# Nanobody substitutions at the interface with a PilZ domain-containing protein

The target is a PilZ domain-containing protein from Nitrospirota, possibly a single domain of it.

Target sequence: MEGRKHTRFAVQLPVSFSGDQLSDGGTILNVSAEGCAITSDTVVGVAVYLQLTMQLREREEPVQVDLAAVRWVSKSRFGVEFIKIRPEEGERLKKFVKVLESTT

Starting nanobody, numbered sequentially: QVQLVESGGGLVQAEGSLRLSCLVSGDSFSLRHYGWYRQAPGKQREFVARILFNGGTKYADSVRGRFTISKDNSKKTLYLQMGSLQPEDTAVYYCRLLANRIYWGQGTQVTVSS

This is the structural model for those sequences.
Amino acid sequence: MEGRKHTRFAVQLPVSFSGDQLSDGGTILNVSAEGCAITSDTVVGVAVYLQLTMQLREREEPVQVDLAAVRWVSKSRFGVEFIKIRPEEGERLKKFVKVLESTT
Amino acid sequence: QVQLVESGGGLVQAEGSLRLSCLVSGDSFSLRHYGWYRQAPGKQREFVARILFNGGTKYADSVRGRFTISKDNSKKTLYLQMGSLQPEDTAVYYCRLLANRIYWGQGTQVTVSS
């Protein structure tokens, strides 16, 4: 068990991320209301904080996460916990995750 | 089923220009990250430029200001405009797609003569 409180759903969605001295992109491999796993060429460190821009649906505005913490790193993958999300963005994320729940 | 096909390479004199193209098939183009890498003889493949799904670009220090990456979603084509070319830019140039895994094209040769 990875200690998560919410089910993660397998996806393949684009994401961009930025921090103090980095800005790059990756692919979201799984997502929940509280976090996601990302694959990328860019090396990130554990406990690094990132801003995320997640394209969850093709024809909608990307969802913004103002602060996400890198909790683990394994090769080209890392996992983040969403720390700070504006309420409207958070509702968009929760709605998307509910759609994944109802279709799996 | 994903295919990346580069074109536009060739022989060019120093200070010249070339535009590389990469046609992408077998996948949705507009919501992906793409890049150009190159490999000179006897060297490892190195990063040149990349463009994110939302248009954000990044360049290797050695090409910044001389090369421009762009894409045309309607043509499913990635471009690399290369200017002020130098002999050190001689390499095979590869188109790269980052999705759930990395996909590479077969490459196109760029040779810059002095």
């Amino acid at each position: 068990m990875e200690g998560r409180k919410h089910t993660r759903f397998a996806v393949q969605l684009p994401v961009s991320f930025s921090g103090d001295q980095l800005s790059d992109g990756g692919t979201i491999l799984n997502v929940s209301a509280e976090g996601c796993a990302i694959t990328s060429d860019t090396v990130v460190g554990v406990a690094v904080y990132l801003q995320l821009t997640m394209q969850l649906r093709e024809r909608e505005e990307p969802v913004q996460v103002d602060l996400a913490a890198v909790r683990w790193v394994s090769k080209s993958r890392f996992g983040v916990e969403f720390i700070k999300i504006r309420p409207e963005e958070g509702e968009r994320l929760k709605k998307f995750v509910k759609v994944l729940e109802s279709t799996t | 089923q994903v295919q990346l096909v580069e074109s536009g390479g060739g022989l060019v004199q120093a200070e010249g220009s070339l535009r590389l193209s990469c046609l992408v098939s077998g996948d949705s183009f507009s919501l992906r990250h793409y890049g150009w890498y190159r490999q000179a003889p006897g060297k490892q493949r190195e990063f040149v430029a990349r463009i994110l799904f939302n248009g954000g670009t990044k360049y290797a220090d050695s090409v910044r200001g001389r090369f421009t990456i762009s894409k045309d979603n309607s043509k499913k084509t990635l471009y690399l405009q290369m200017g002020s070319l130098q002999p050190e830019d001689t390499a095979v140039y590869y188109c790269r797609l980052l999705a759930n895994r990395i996909y590479w094209g077969q490459g196109t040769q760029v040779t810059v003569s002095s």

All structures and effects on binding below are computed predictions, best read as plausible estimates rather than measurements.

## CDR2 near target D24

Round 1 tests R50H in the nanobody's CDR2. R50 lies against target D24, forms a salt bridge with it and hydrogen-bonds to the backbone of target S23. R50H is best thought of as a large predicted downgrade from the starting sequence. The variant cannot be placed reliably on the target, but a shorter, mostly neutral histidine is presumably a poor partner for aspartate.

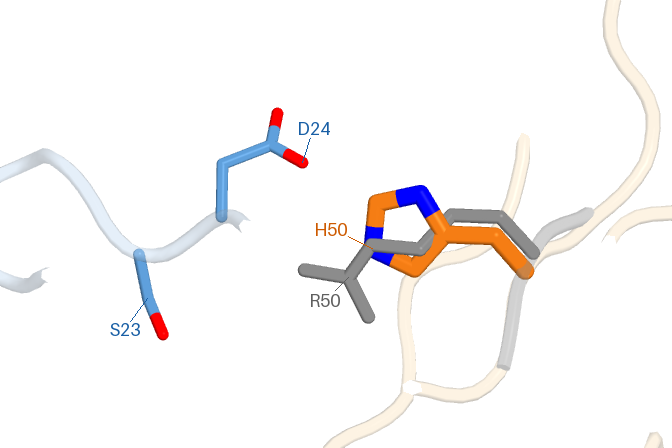
R50H beside target S23 and D24, with the old side chain in gray, the new one in orange and target residues in blue. Throughout, dashed lines are the polar contacts of just the one model drawn; a bond that most other predictions lack is treated as absent in the text.

Round 2 makes L52H, replacing a leucine that rests on target D24 and G25. The prediction flags this variant as probably looser than the parent sequence, which is still the starting nanobody. Its binding geometry is uncertain, so no specific contact explains the loss.

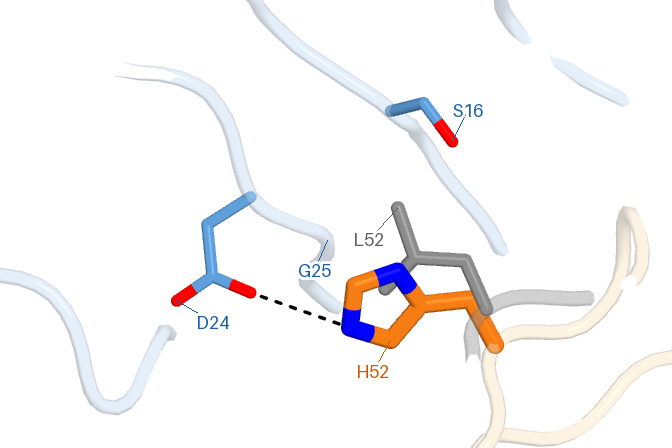
L52H with target S16, D24 and G25.

## The CDRs along the target's strands and adjoining loops

Round 3 introduces L98R in CDR3, where leucine only grazes target T27 and D41. What L98R produces is tighter predicted binding, and it joins the parent sequence. R98 forms a salt bridge with target D41, lies against target S40 and D41, and hydrogen-bonds to target T39. Nanobody L31 also shifts from target Q55 to P14. A long, positive side chain probably suits this polar, acidic patch better than leucine does.

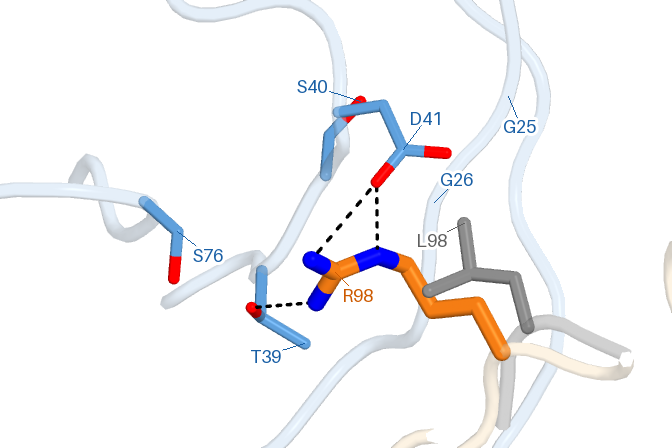
L98R with target T39, S40, D41 and S76.

Round 4 tests H33F in CDR1. H33 sits against target G25 and G26 and hydrogen-bonds to the backbone of target V15 and G26. The net result is much poorer predicted binding. F33 still covers both glycines, and nanobody R98 gains a hydrogen bond to target S76. The phenyl ring cannot replace histidine's bonds to the target backbone, however, which likely accounts for the loss.

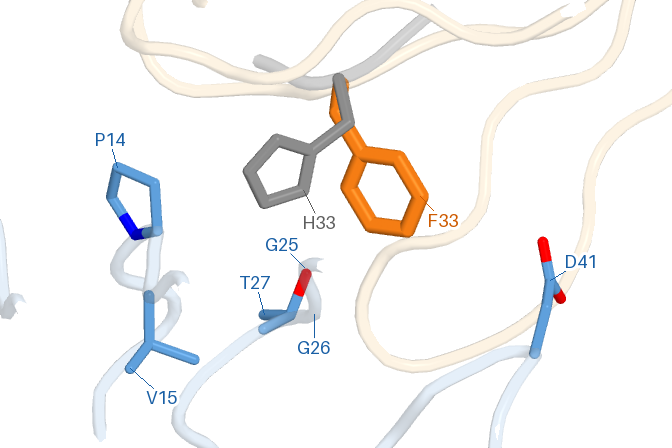
H33F with target V15, G25 and G26.

Round 5 makes N54L in CDR2, replacing an asparagine that hydrogen-bonds to target S16. N54L is expected to make no real difference to binding and is not retained. L54 only brushes target T53 and P62, while the backbone of nanobody R98 gains a hydrogen bond to target T27. The original bond appears dispensable, or its loss is offset.

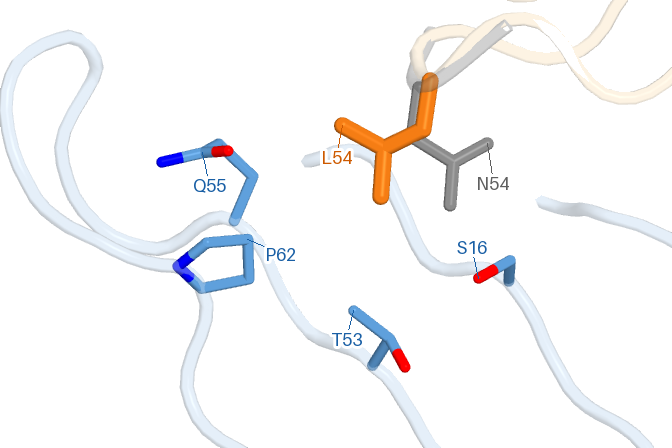
N54L with target S16, T53 and P62.

Round 6 tries H33N, again replacing the histidine bonded to the backbone of target V15 and G26. H33N amounts to a large upgrade in predicted binding, and the parent sequence now carries it alongside L98R. N33 keeps only the bond to target G26. Elsewhere, nanobody R32 settles against target Q12, and nanobody R98 gains packing with target T39 and a bond from its backbone to target T27. Nanobody L52 and R98 lose packing with target D24 and D41, respectively. A smaller polar residue may satisfy the strand's backbone while letting neighboring loops seat better.

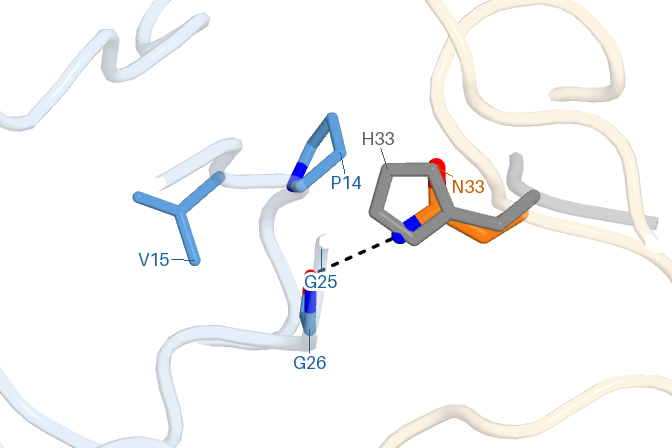
H33N with target P14, V15, G25 and G26.

Round 7 tests N100G in CDR3. N100 leans on target Q12 and also hydrogen-bonds to it through its own backbone. The variant is flagged in the prediction as probably looser than the parent sequence. G100 makes only glancing contact with target Q12, T27 and L29. Glycine removes the packing surface and may leave the loop too flexible to hold the backbone bond.

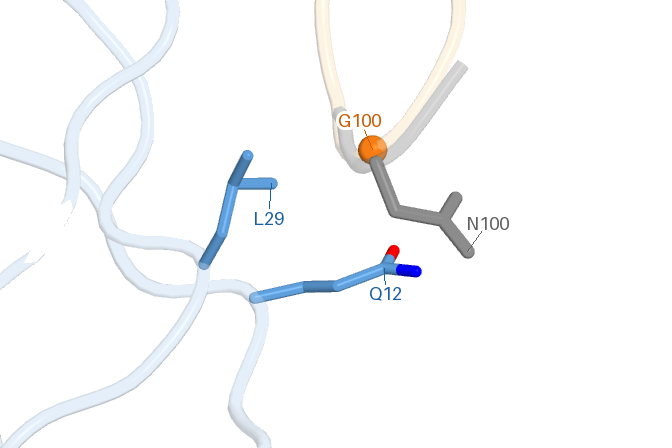
N100G with target Q12 and L29.

Round 8 makes N33D, changing the amide that bonds to the backbone of target G26 into a carboxylate. What this produces is far weaker modelled binding. D33 scarcely contacts target G25 and G26. Since the two side chains are similar in size, the likely causes are the loss of a hydrogen-bond donor and the cost of placing a negative charge against the strand.

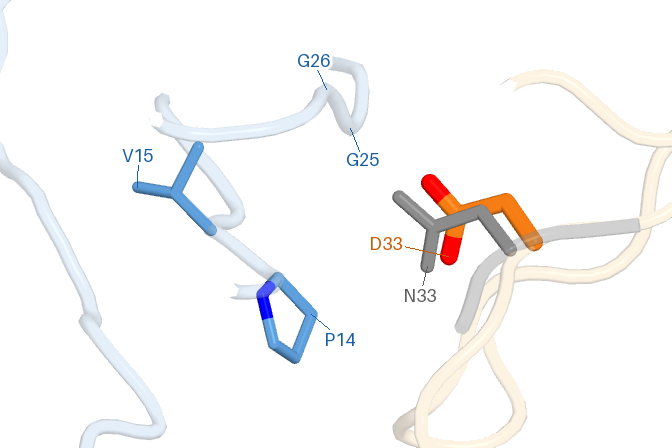
N33D with target V15, G25 and G26.

## CDR1 and CDR3 around target E58 and Q12

Round 9 introduces L31Y in CDR1, where leucine contacts target P14 and E58. The overall result is much poorer predicted binding. Y31 lies against target Q55 and E58 and bonds to the backbone of target R59, but leaves target P14. Nanobody S28 replaces S30 as a hydrogen-bond partner of target E58, and nanobody R32 loses its packing with target Q12. The bulky ring probably displaces CDR1 from a better fit.

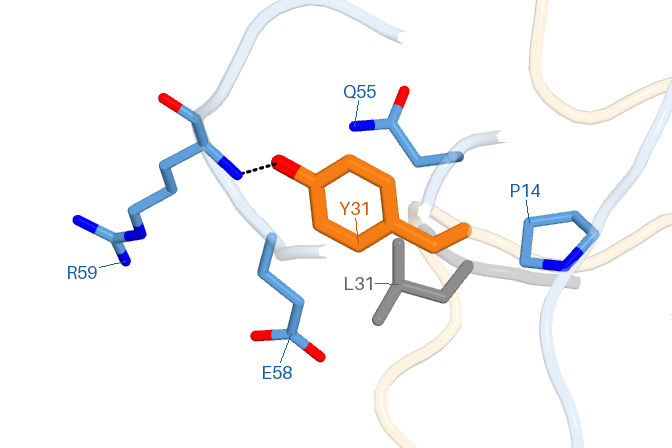
L31Y with target P14, Q55, E58 and R59.

Round 10 tests N100Y at the asparagine that rests against target Q12 and bonds to it through the backbone. Predicted binding is essentially unchanged, and the parent sequence keeps N100. Y100 preserves both interactions. Taken with the glycine result, this suggests that having a side chain here matters more than its identity.

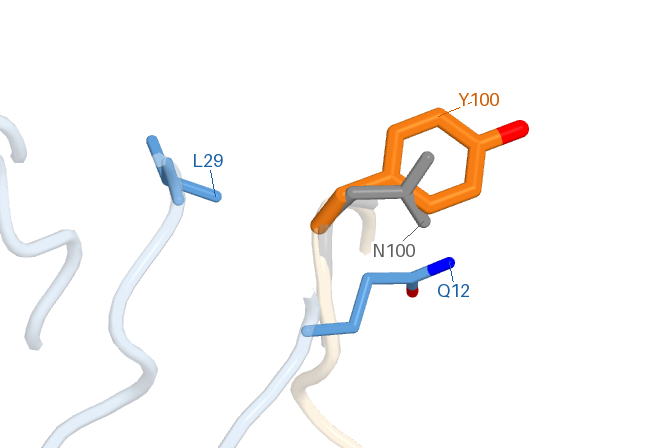
N100Y with target Q12 and L29.

Round 11 makes L31R, again replacing the leucine that touches target P14 and E58. L31R can be regarded as a downgrade to predicted binding. R31 keeps both contacts and adds a hydrogen bond to the backbone of target L56, while nanobody R98 regains packing with target D41. These contacts do not explain the loss, although confining a long, charged side chain may carry a cost.

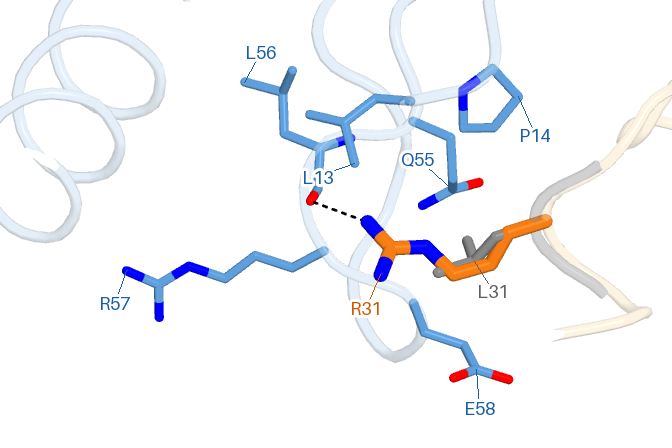
L31R with target P14, L56 and E58.

Round 12 tests R32S. R32 lies along target Q12 and hydrogen-bonds to its backbone. The prediction marks R32S as probably looser than the parent sequence. S32 makes neither contact and only skims target P14. Nanobody A99 also takes over from N100 in packing against target Q12. Serine is probably too short to span the gap that arginine bridges.

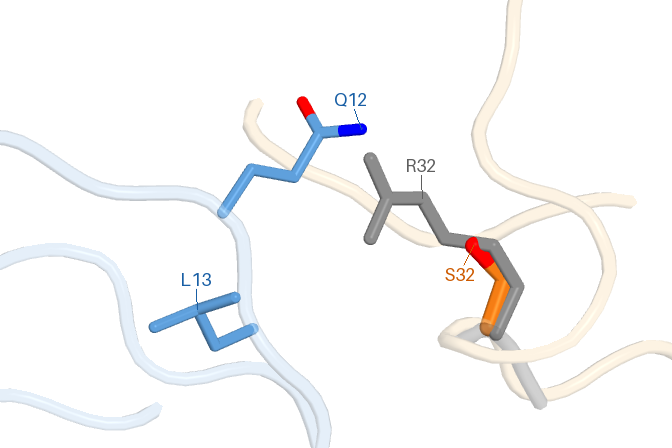
R32S with target Q12 and L13.

## CDR2 and CDR3 facing target Q12 to L29

Round 13 introduces R50W at the arginine that forms a salt bridge with target D24. What R50W yields is much weaker predicted binding. No dependable arrangement of the complex emerges. Loss of the positive charge is a plausible cause, perhaps compounded by the bulk of the ring.

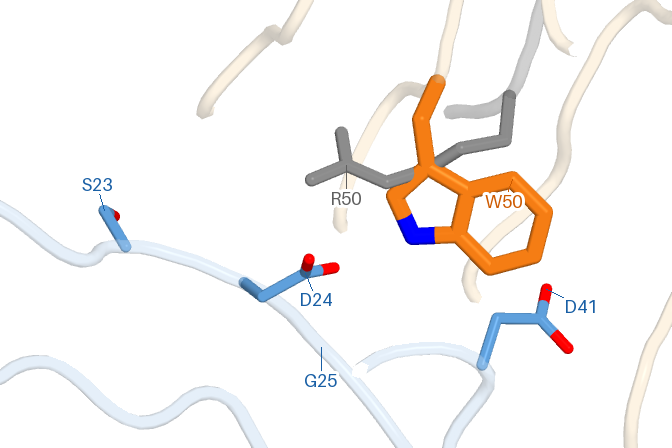
R50W with target S23, D24, G25 and D41.

Round 14 makes A99K in CDR3, where alanine has only marginal contact with target Q12, T27, L29 and T39. On balance, predicted binding is unaffected, and the substitution is not kept. K99 rests against target Q12 while nanobody R32 stops doing so, so one contact may simply replace another.

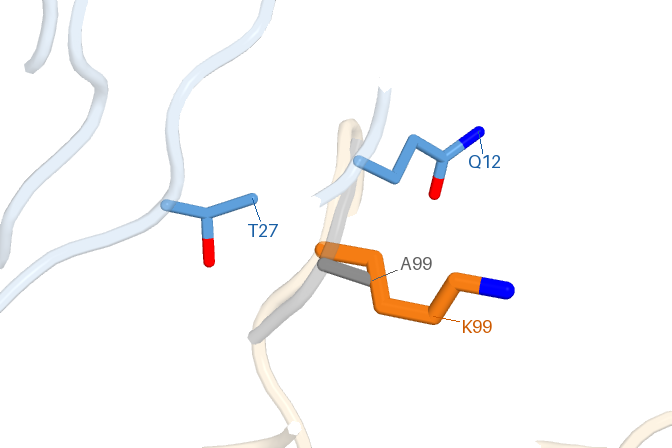
A99K with target Q12 and T27.

Round 15 tests F53T in CDR2. The F53 ring covers target P14, V15, S16 and Q55. F53T is expected to impair binding severely. T53 hydrogen-bonds to target S16 but gives up the ring's packing. Nanobody S30 and L31 lose their contacts with target E58, and nanobody R32 no longer lies against target Q12, although nanobody R98 regains packing with target D41. The ring probably both covers this strand surface and helps position CDR1.

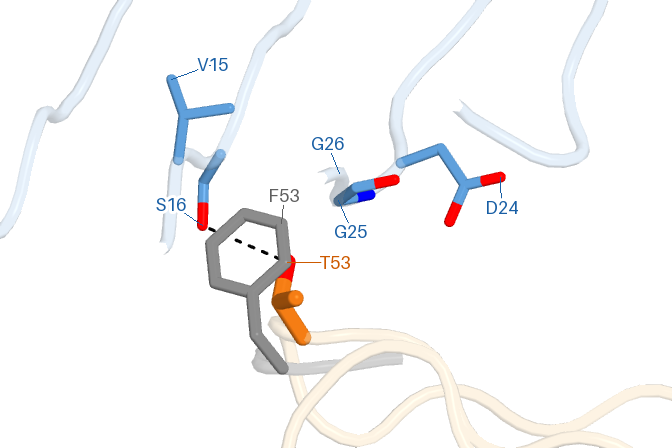
F53T with target V15, S16, D24, G25 and G26, with the old nanobody superimposed on the new pose.

Round 16 makes F53W, replacing the same ring over target P14, V15, S16 and Q55. F53W represents an upgrade to predicted binding and enters the parent sequence. W53 retains all of these contacts and adds a hydrogen bond to target Q55. The indole likely helps by combining a broad aromatic face with an NH donor.

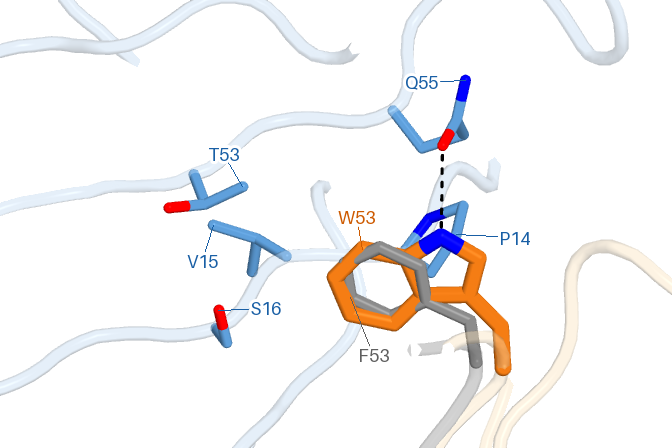
F53W with target P14, V15, S16 and Q55.

Round 17 tests R50T, again at the arginine paired with target D24. The prediction flags it as probably looser than the parent sequence. T50 makes no persistent contact with the target. Threonine, like histidine and tryptophan, lacks arginine's far-reaching positive charge, and its milder penalty may reflect a smaller side chain that is easier to accommodate.

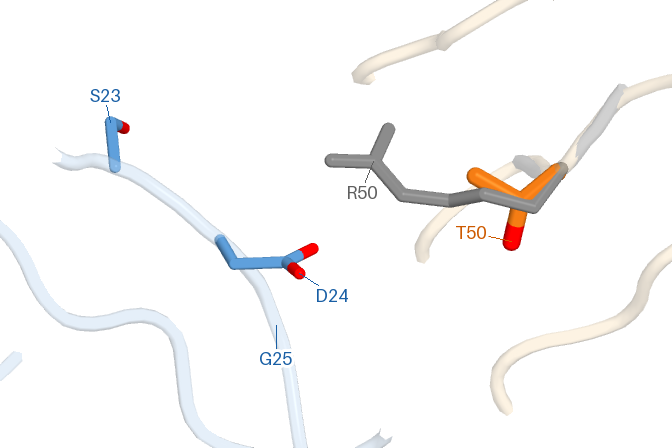
R50T with target S23, D24 and G25.

## The whole interface

The best design carries H33N, F53W and L98R. Its interface is modelled with confidence, and it is predicted to bind far better than the starting nanobody.

Final sequence: QVQLVESGGGLVQAEGSLRLSCLVSGDSFSLRNYGWYRQAPGKQREFVARILWNGGTKYADSVRGRFTISKDNSKKTLYLQMGSLQPEDTAVYYCRLRANRIYWGQGTQVTVSS

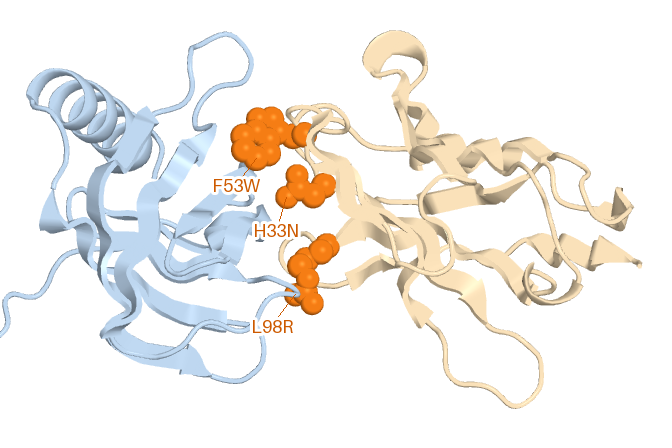
The final complex, with the target in pale blue, the nanobody in pale orange and the side chains that differ from the start as orange spheres.

The predictions favor long, positive side chains opposite the target's interface aspartates: nanobody R50 and K58 pair with target D24, and nanobody R96 and R98 with target D41. Of these positions, only 50 and 98 are tested by substitution. Nanobody position 53 favors a large aromatic residue over target P14 to S16, ideally tryptophan, which also bonds to target Q55. Position 33 favors a small, neutral hydrogen-bond donor facing the backbone of target G26.

Around this core, the preferred nanobody residues are leucine at 31 and 52, arginine at 32, and a side chain at 100 that can rest on target Q12. Positions 54 and 99 each tolerate the substitution tried. The predictions argue against replacing R50, and against phenylalanine or aspartate at 33, tyrosine or arginine at 31, histidine at 52, and much smaller residues at 32, 53 or 100. An added hydrogen bond is not enough by itself, since L31Y, L31R and F53T each form one and still weaken predicted binding.